Designing a minibinder against a Chloroflexota ABM domain-containing protein

The surface this binder covers, on an ABM domain-containing protein from a Chloroflexota bacterium, spans a helical stretch, a loop and the neighbouring strands. It is largely hydrophobic in the middle, with charged side chains around the rim and exposed backbone available for hydrogen bonding. The 64-residue minibinder meets it with its N-terminal loop, helix 1 and helix 3. All structures and binding outcomes here are computed predictions, and none has been measured in an experiment.

Target sequence: MVMLTSCHSSFTFFIGRCPSDVLIQEERLMICYTTTFLAVPGFEKEVMTILREHVKQSKKEQGLIASQAYRSETEPRRFFIYHVFTDSADNDVRRATKFYGEYILASLHGMFDTESLLMDRYQPITELDSRHLKTTGA

Starting binder sequence: DPFDDEEVEELVESNVAFIAREAGLSEEEAEKLKSKLLDAYYEEGYTFNEILKAIFRAYKELAR

This is the structural model for those sequences.
């Protein structure tokens, strides 16, 4: 008797039987990293310029689904950035920490209040429509 | 808190390497900085964000 799953009782293999196996169902397709900080007073326009370029260049990053940068309407010095990645957790961790670290240190050094910096990570509540990720037969 | 040990270690490793290149740190100075940051995490219970801030504070002191 081959490895029997809840989907079938016949001679079937793990792959050919049910993609809903517990281990397969725990696969994660994306995760969101966020960053918020206060710009040093007077540097708001410079920060906006740098973040605009950062988001443009981040679209070249492998595994990036989406990225946007925002400026708060009620706290004009406050900025918010997010990146959504599609790769495995290990690859996502390495890319996020290296990407934010090097860009934050190199590009925004001296332009934000270090003590206001907060990075966080979010799991999706909803799934991204797979039609947006379709890269049919190149 | 959502960040695990591997995320903190990667944050420290990559950013200490960056600081060493930018500030001209020797391998011994870079290793000392890395060890100090990891001790803050493992021994003093610093969070990922507290380590991130400590990295930026270290860069500010060394880049000047």

At the start, the binder's Phe3 lies against the target's strands, while helix 1 follows the target's helical surface from Val93 to Ala106. Helix 3 covers target Leu105, Phe112, Leu117 and Met119. Each design below is made from the running best and compared with it, beginning with the starting sequence.

1. F18I is predicted to leave binding about the same. On binder helix 1, Phe18 rests against target Glu102, Leu105 and Ala106, and the smaller isoleucine no longer reaches Leu105. Binder Asn15 also loses touch with target Gly101 and Leu105, and the salt bridge from binder Arg21 to target Glu102 disappears. That these losses cost so little suggests some slack in this part of helix 1. The edit is not kept.

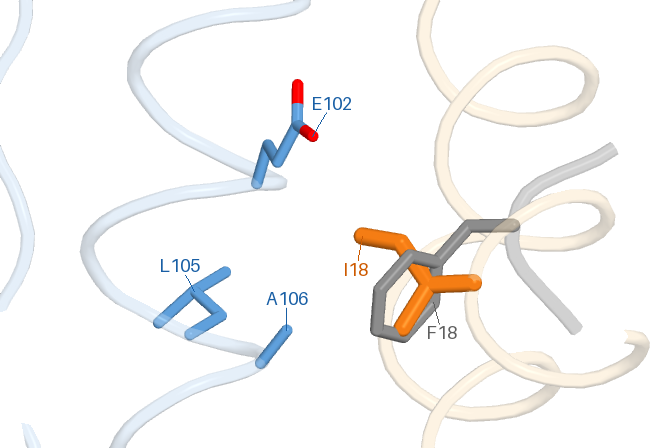
F18I beside target Glu102, Leu105 and Ala106, with the old side chain in gray, the new one in orange and target residues in blue. Dashes in these pictures mark polar contacts in a single prediction; only those that persist from model to model count as bonds in the text.

2. N15Y, N49V and F56Y together are predicted to diminish binding greatly. In the running best, binder Asn15 touches target Gly101 and Leu105, binder Asn49 hydrogen bonds to the backbone of target Met119, and binder Phe56 sits among target Ile104, Leu105, Phe112, Thr114 and Leu117. The variant cannot be placed reliably, so its contacts are unknown. Valine has no side-chain group for hydrogen bonding, and both tyrosines add bulk, but no single edit can be blamed. All three are dropped.

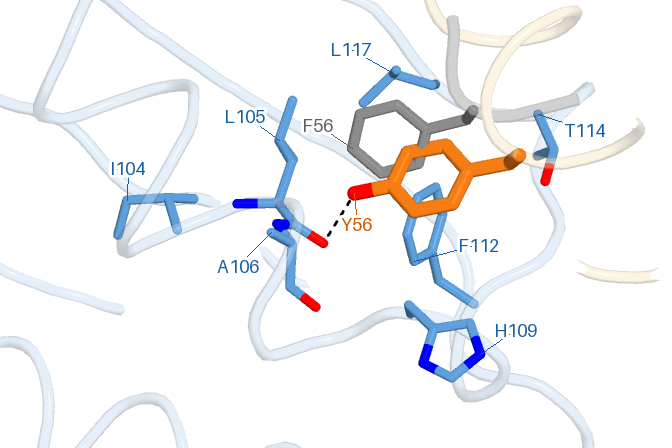
F56Y with the surrounding target residues, including Ile104, Leu105, Phe112, Thr114 and Leu117.

3. With E7Y, predicted binding is essentially unchanged. Glu7 on binder helix 1 forms a salt bridge with target Arg121, hydrogen bonds to target Tyr33 and touches target Val93. Tyrosine hydrogen bonds to both Tyr33 and Arg121 and lies against Val93 and Arg121. Elsewhere, binder Leu11 gains contact with target Thr97, while binder Asn15 loses target Gly101. This looks like an even trade of charge pairing for packing, and Glu7 stays.

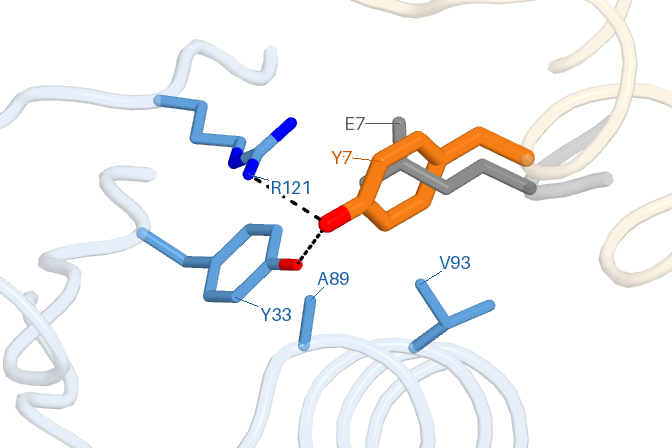
E7Y with target Tyr33, Ala89, Val93 and Arg121.

4. E7L also makes no appreciable difference to predicted binding. Leucine gives up the glutamate's salt bridge and hydrogen bond, making only nonpolar contact with target Tyr33 and Val93. The pairing with target Arg121 therefore seems replaceable, as exposed salt bridges often are because water competes for both partners. The starting sequence remains the running best.

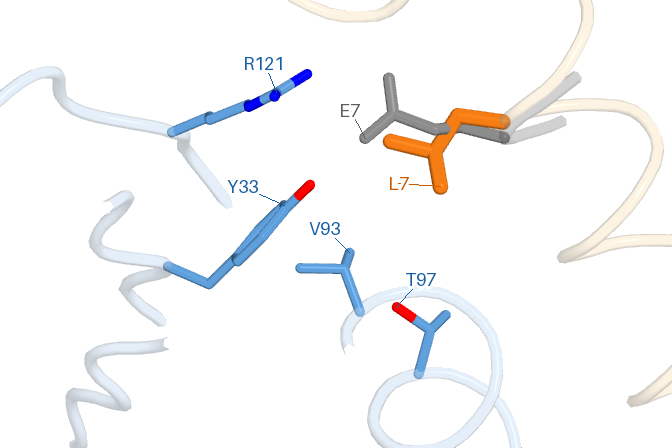
E7L with target Tyr33, Val93, Thr97 and Arg121.

5. Combining N15Y, F18I and R57P is predicted to diminish binding. Beforehand, binder Asn15 and Phe18 both touch target Leu105, and binder Arg57 pairs with target Glu115. No dependable arrangement emerges for the variant. F18I is tolerated alone, so suspicion falls on the other edits or on the combination: proline removes the charge and could disturb helix 3, while tyrosine could crowd the target near Gly101. None is carried forward.

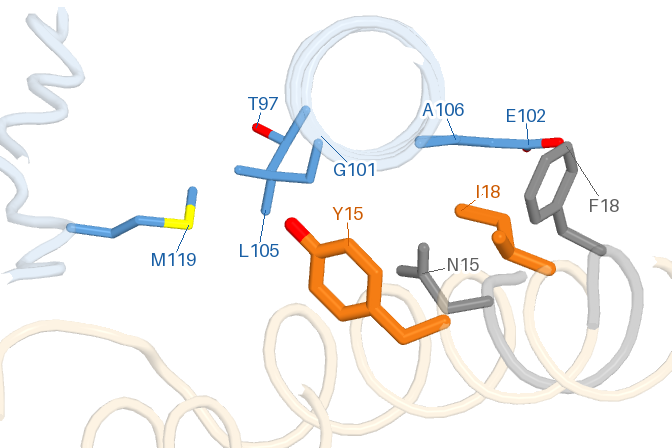
N15Y and F18I with nearby target residues, including Gly101, Glu102, Leu105 and Ala106.

6. P2N is neutral for predicted binding. Pro2, in the binder's N-terminal loop, hydrogen bonds through its backbone to target Arg121, whereas asparagine only grazes that residue. Binder Asn15 also loses its contact with target Gly101. A hydrogen bond so near the end of a chain may be too mobile to contribute much. Pro2 stays.

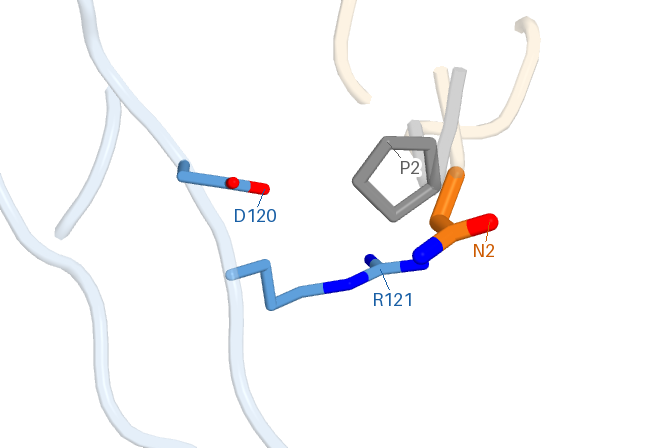
P2N next to target Asp120 and Arg121.

7. K53R is predicted to boost binding. Lys53 on binder helix 3 lies against target Glu115 and hydrogen bonds to its backbone. Arginine still touches Glu115 but bonds to the backbone of target Leu117 instead. Its longer reach and flat guanidinium group plausibly suit this exposed backbone better than lysine's amine. The gain comes even though binder Phe3 loses target Met119, binder Glu7 loses its hydrogen bond to target Tyr33, and binder Asn15 loses target Gly101. This design becomes the running best.

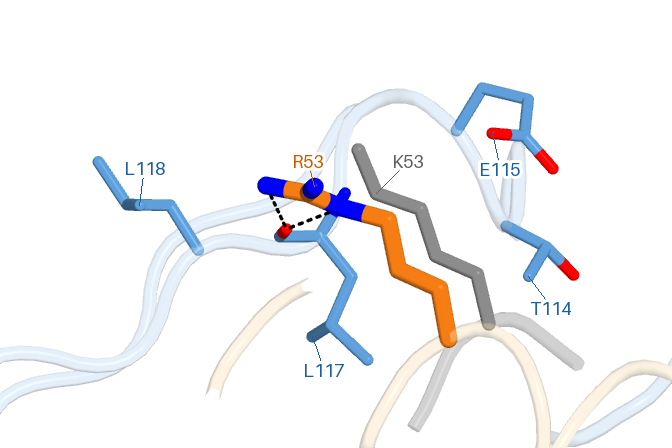
K53R with target Thr114, Glu115, Leu117 and Leu118.

8. Predicted binding holds level with E6R. Glu6 on binder helix 1 has no stable contact with the target, and arginine forms a salt bridge with target Asp90. Contacts also appear between binder Phe3 and target Met119, binder Arg21 and target Glu102, and binder Arg53 and target Thr114. The added contacts would suggest a gain, so they do not explain the result, although a charge pair at the wet rim may be worth little. The edit is set aside.

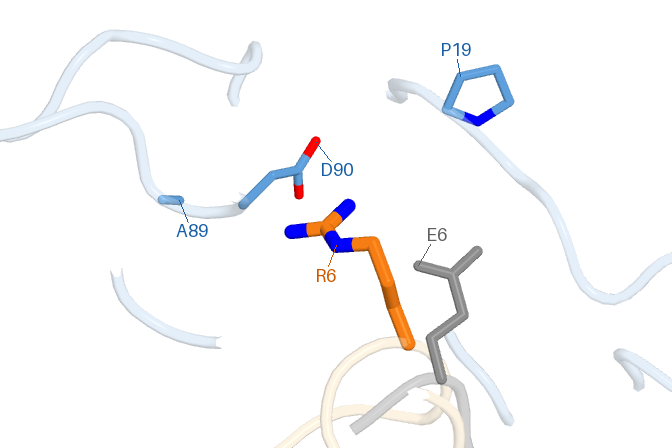
E6R with target Pro19, Ala89 and Asp90.

9. L52V is predicted to diminish binding. Leu52 on binder helix 3 reaches target Tyr100 and Leu117. Valine keeps Leu117 and touches target Met119 but loses Tyr100, and a regained salt bridge from binder Arg21 to target Glu102 does not compensate. The shorter side chain probably fills this hydrophobic space less well, and its branching next to the backbone is less favorable in a helix. Leu52 is retained.

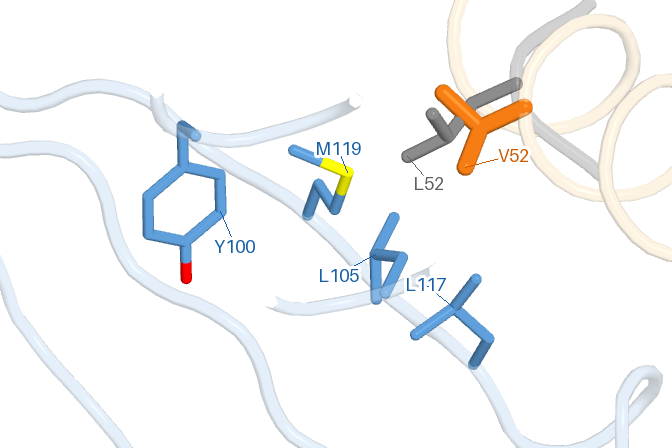
L52V among target Tyr100, Leu105, Leu117 and Met119.

10. R53I is predicted to diminish binding sharply. Isoleucine lies against target Thr114 and Glu115, but its side chain cannot make the arginine's hydrogen bond to the backbone of target Leu117. The binder's Arg21 again pairs with target Glu102 without rescuing the design. The likely lesson is that nonpolar contact cannot stand in for a hydrogen bond donor here. Arg53 stays.

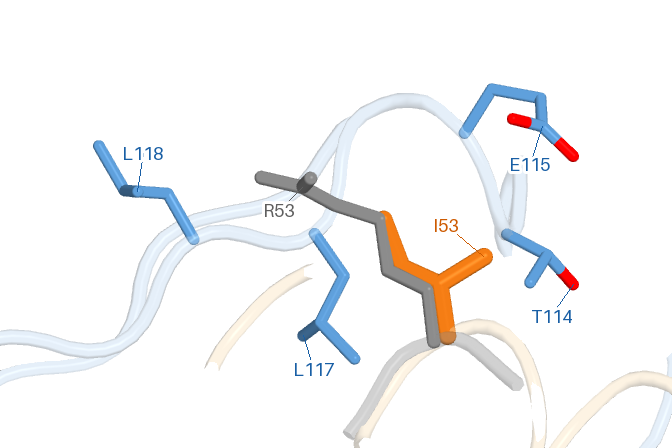
R53I with target Thr114, Glu115, Leu117 and Leu118.

11. Made together, E7Y, F18T and R53N are predicted to diminish binding by a wide margin. In the running best, binder Glu7 pairs with target Arg121, binder Phe18 covers target Gly101, Leu105 and Ala106, and binder Arg53 bonds to the target's Leu117 backbone. The variant's position is too uncertain to read contacts from. E7Y alone is neutral in design 3, and design 10 makes the loss of arginine a reasonable suspect, but threonine also removes hydrophobic surface and this design cannot separate the effects. The running best is unchanged.

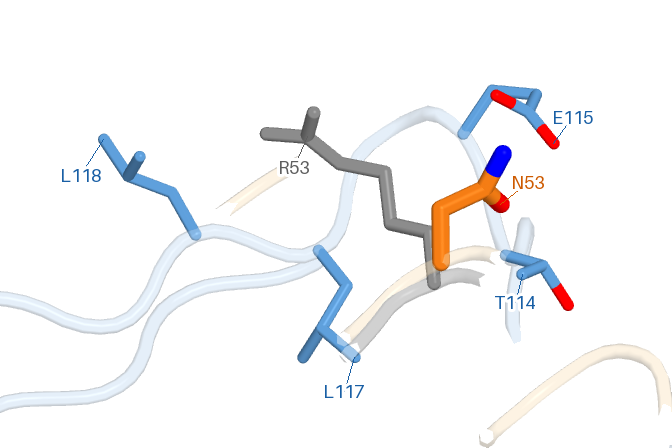
R53N, with the variant laid onto the earlier design's pose, beside target Thr114, Glu115, Leu117 and Leu118.

12. Y59M leaves predicted binding much as it is. Tyr59, late in binder helix 3, touches target Leu105 and His109, and methionine reaches the same residues. Binder Phe3 picks up target Met119, and binder Arg53 picks up target Thr114. A flexible hydrophobic chain apparently serves as well here as the ring and its hydroxyl. Tyr59 is kept.

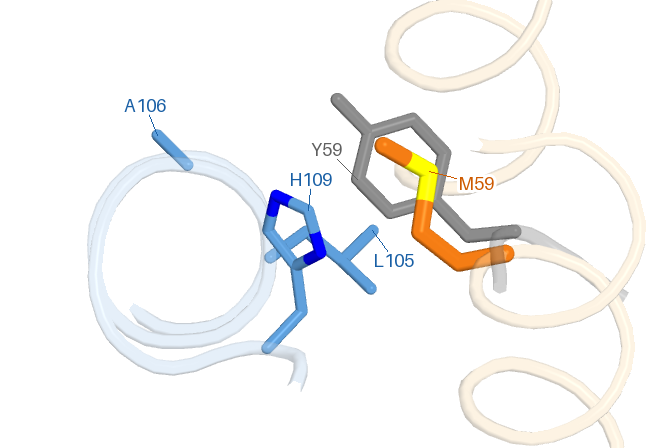
Y59M beside target Leu105, Ala106 and His109.

13. F3Y is predicted to diminish binding. Phe3 in the binder's N-terminal loop lies across target Tyr33, Asp120 and Arg121, and tyrosine retains only Arg121. The two side chains differ by just a hydroxyl, which may lack room or a hydrogen bond partner and so shift the ring off the target's strands. The edit is dropped.

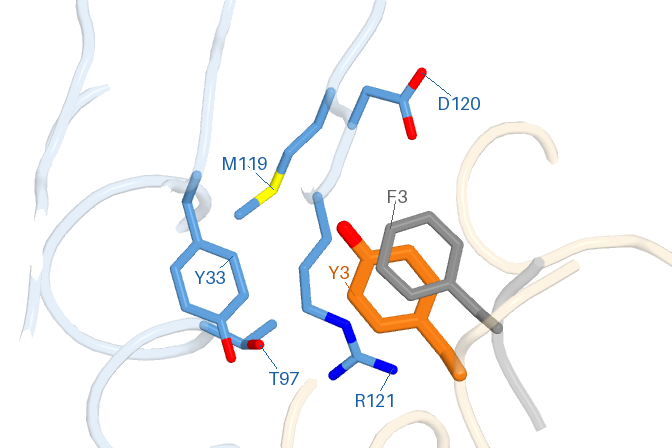
F3Y with target Tyr33, Thr97, Met119, Asp120 and Arg121.

14. F56V is predicted to boost binding. On binder helix 3, Phe56 contacts target Ile104, Leu105, Phe112 and Leu117. Valine keeps Leu105 and Phe112, gives up Ile104 and Leu117, and adds target Thr114. These contacts alone do not account for the gain. One possibility is that the ring is somewhat too large for the site, and that valine lets the helix settle more comfortably. The running best now carries K53R and F56V.

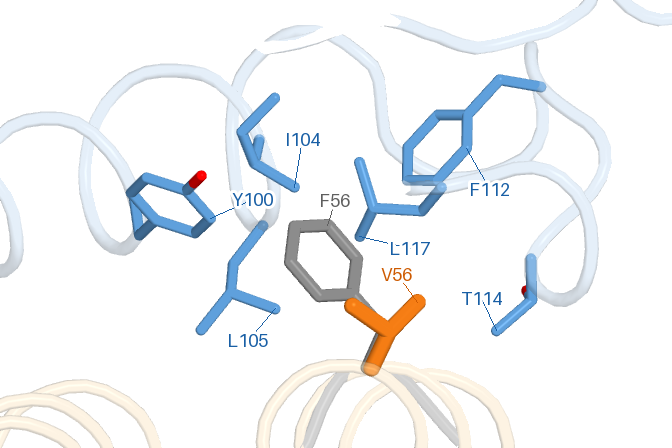
F56V among target Tyr100, Ile104, Leu105, Phe112, Thr114 and Leu117.

15. L52F brings no clear change in predicted binding. Where binder Leu52 touches target Tyr100 and Leu117, phenylalanine touches target Gly101, Ile104, Leu117 and Met119. Binder Pro2 also comes against target Arg121, and binder Glu6 forms a salt bridge with target Arg94. Read alongside L52V, this suggests that the site needs about a leucine's reach and accepts more bulk without rewarding it. Leu52 stays.

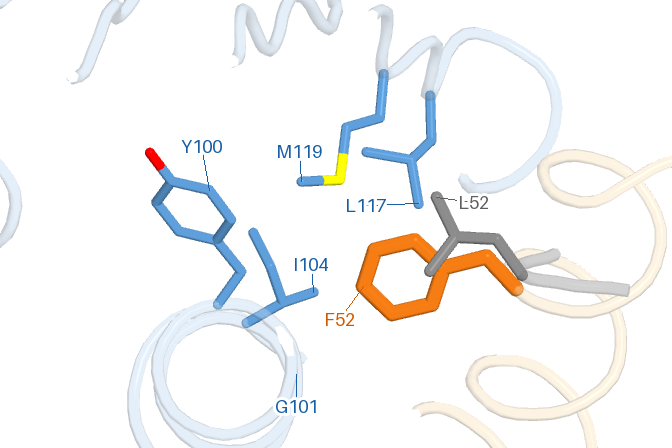
L52F with target Tyr100, Gly101, Ile104, Leu117 and Met119.

16. R53I, now made alongside binder Val56, is again predicted to diminish binding, though less severely than in design 10. Binder Arg53 lies along target Thr114 and Glu115 and bonds to the backbone of target Leu117, whereas isoleucine makes only glancing contact with them. The preference for a long polar side chain appears to survive the change one helical turn away. The edit is discarded.

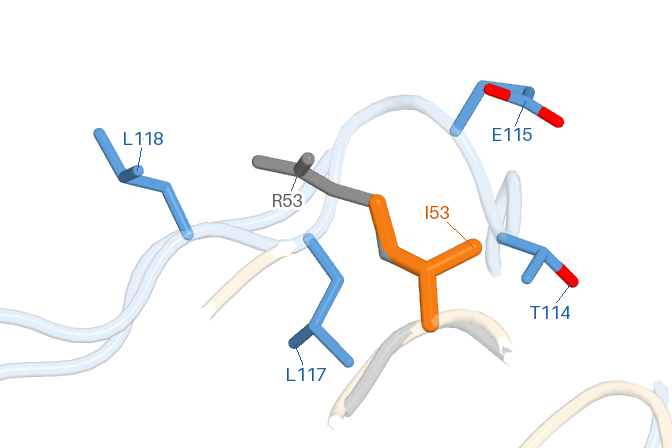
R53I in the Val56 binder, beside target Thr114, Glu115, Leu117 and Leu118.

17. The helix 1 edits E7V, E10Y and N15I are jointly predicted to diminish binding. Binder Val7 still touches target Val93 but loses the salt bridge to target Arg121. Binder Tyr10 keeps the glutamate's contact with target Arg94, adds a hydrogen bond to it and reaches Val93. Binder Ile15 only brushes target Thr97 and Leu105, where asparagine sat against Leu105. On helix 3, Arg57 gains contact with target Thr114 and Lys60 bonds to the backbone of target His109. Since E7L loses the same salt bridge harmlessly, that loss is a weak explanation, and the cause remains unresolved. None of the edits is kept.

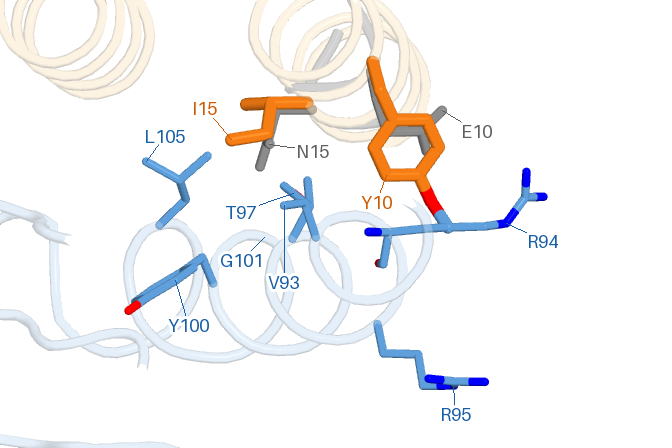
E10Y and N15I with nearby target residues, including Val93, Arg94, Thr97 and Leu105.

18. R53N is predicted to diminish binding greatly. Asparagine hardly reaches target Thr114 and Leu117, and it loses both the contact with target Glu115 and the hydrogen bond to the Leu117 backbone. It can donate hydrogen bonds but is probably too short to deliver one here, so polarity alone seems insufficient. This strengthens the suspicion that R53N contributes to the outcome of design 11. Arg53 is retained.

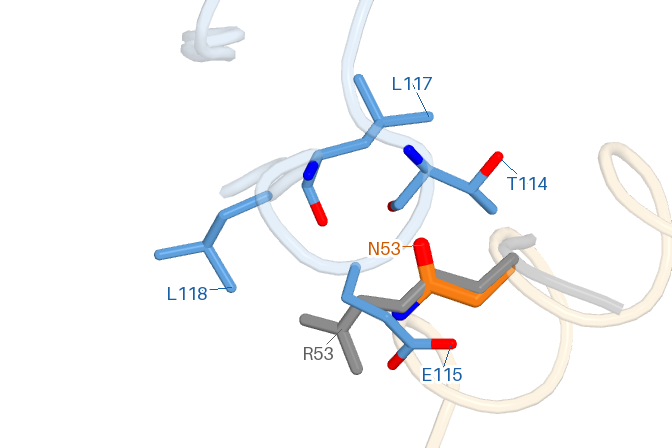
R53N with target Thr114, Glu115, Leu117 and Leu118.

19. The helix 1 edits E7D, E10I and S14N are jointly predicted to boost binding. Binder Asp7 preserves the contact with target Val93 and the salt bridge to target Arg121. Binder Ile10 covers target Val93 as well as Arg94, where glutamate touched only Arg94. Binder Ser14 scarcely reaches target Thr97, but asparagine hydrogen bonds to it and to the backbone of target Arg94. Added hydrophobic cover and new hydrogen bonds could both help, though no edit can be credited separately. All three are carried forward.

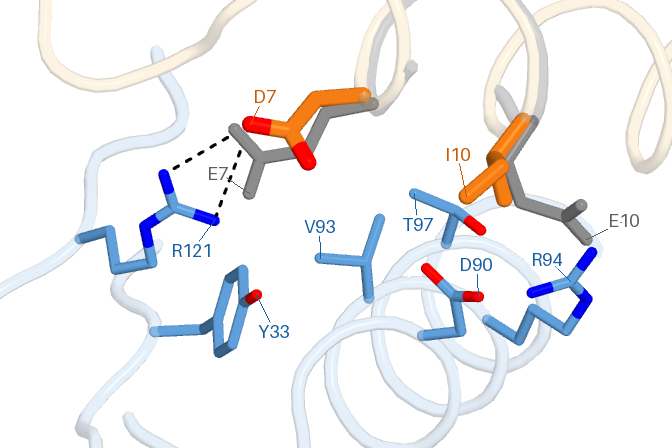
E10I and E7D with target Tyr33, Asp90, Val93, Arg94, Thr97 and Arg121.

Design 19 is the best overall, carrying E7D, E10I, S14N, K53R and F56V. It is predicted to bind far better than the starting design, and its interface is modelled with confidence.

Final binder sequence: DPFDDEDVEILVENNVAFIAREAGLSEEEAEKLKSKLLDAYYEEGYTFNEILRAIVRAYKELAR

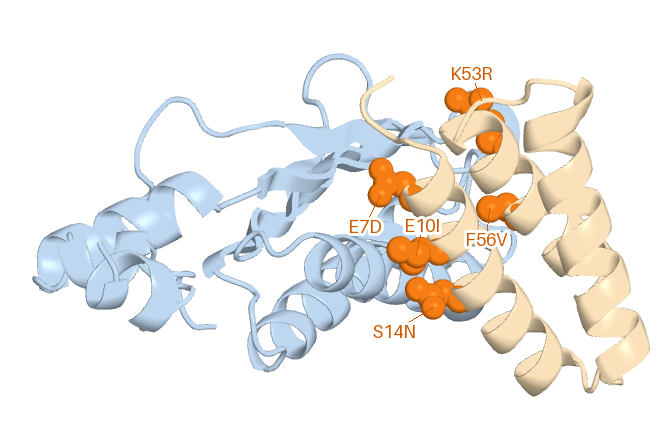
The whole final complex, with the target in pale blue, the binder in pale orange and the side chains that differ from the start as orange spheres.

For this target, the predictions favor a binder that covers the hydrophobic patch around target Leu105, Phe112, Leu117 and Met119 while hydrogen bonding to the backbone beside it. The clearest preference is at binder position 53, where arginine reaches the target's Leu117 backbone and does better than lysine. Size matters at the neighbouring binder positions: 52 favors leucine or phenylalanine over valine, 56 favors valine over phenylalanine, and 59 accepts tyrosine or methionine. Binder Asn49 bonds to the target's Met119 backbone in both the starting and final designs, although it is never edited alone.

Toward the binder's N-terminus, the predictions favor phenylalanine at position 3 and, as a set, Asp7, Ile10 and Asn14 on helix 1. Binder positions 2, 6, 7 and 18 tolerate the single edits tried, and making or breaking a salt bridge at the rim has little predicted effect there. The things to avoid are a short or nonpolar side chain at 53, valine at 52 and tyrosine at 3. Larger residues at 15, valine at 49, tyrosine at 56 and proline at 57 also deserve caution, but they appear only in combinations, so their individual costs are unknown.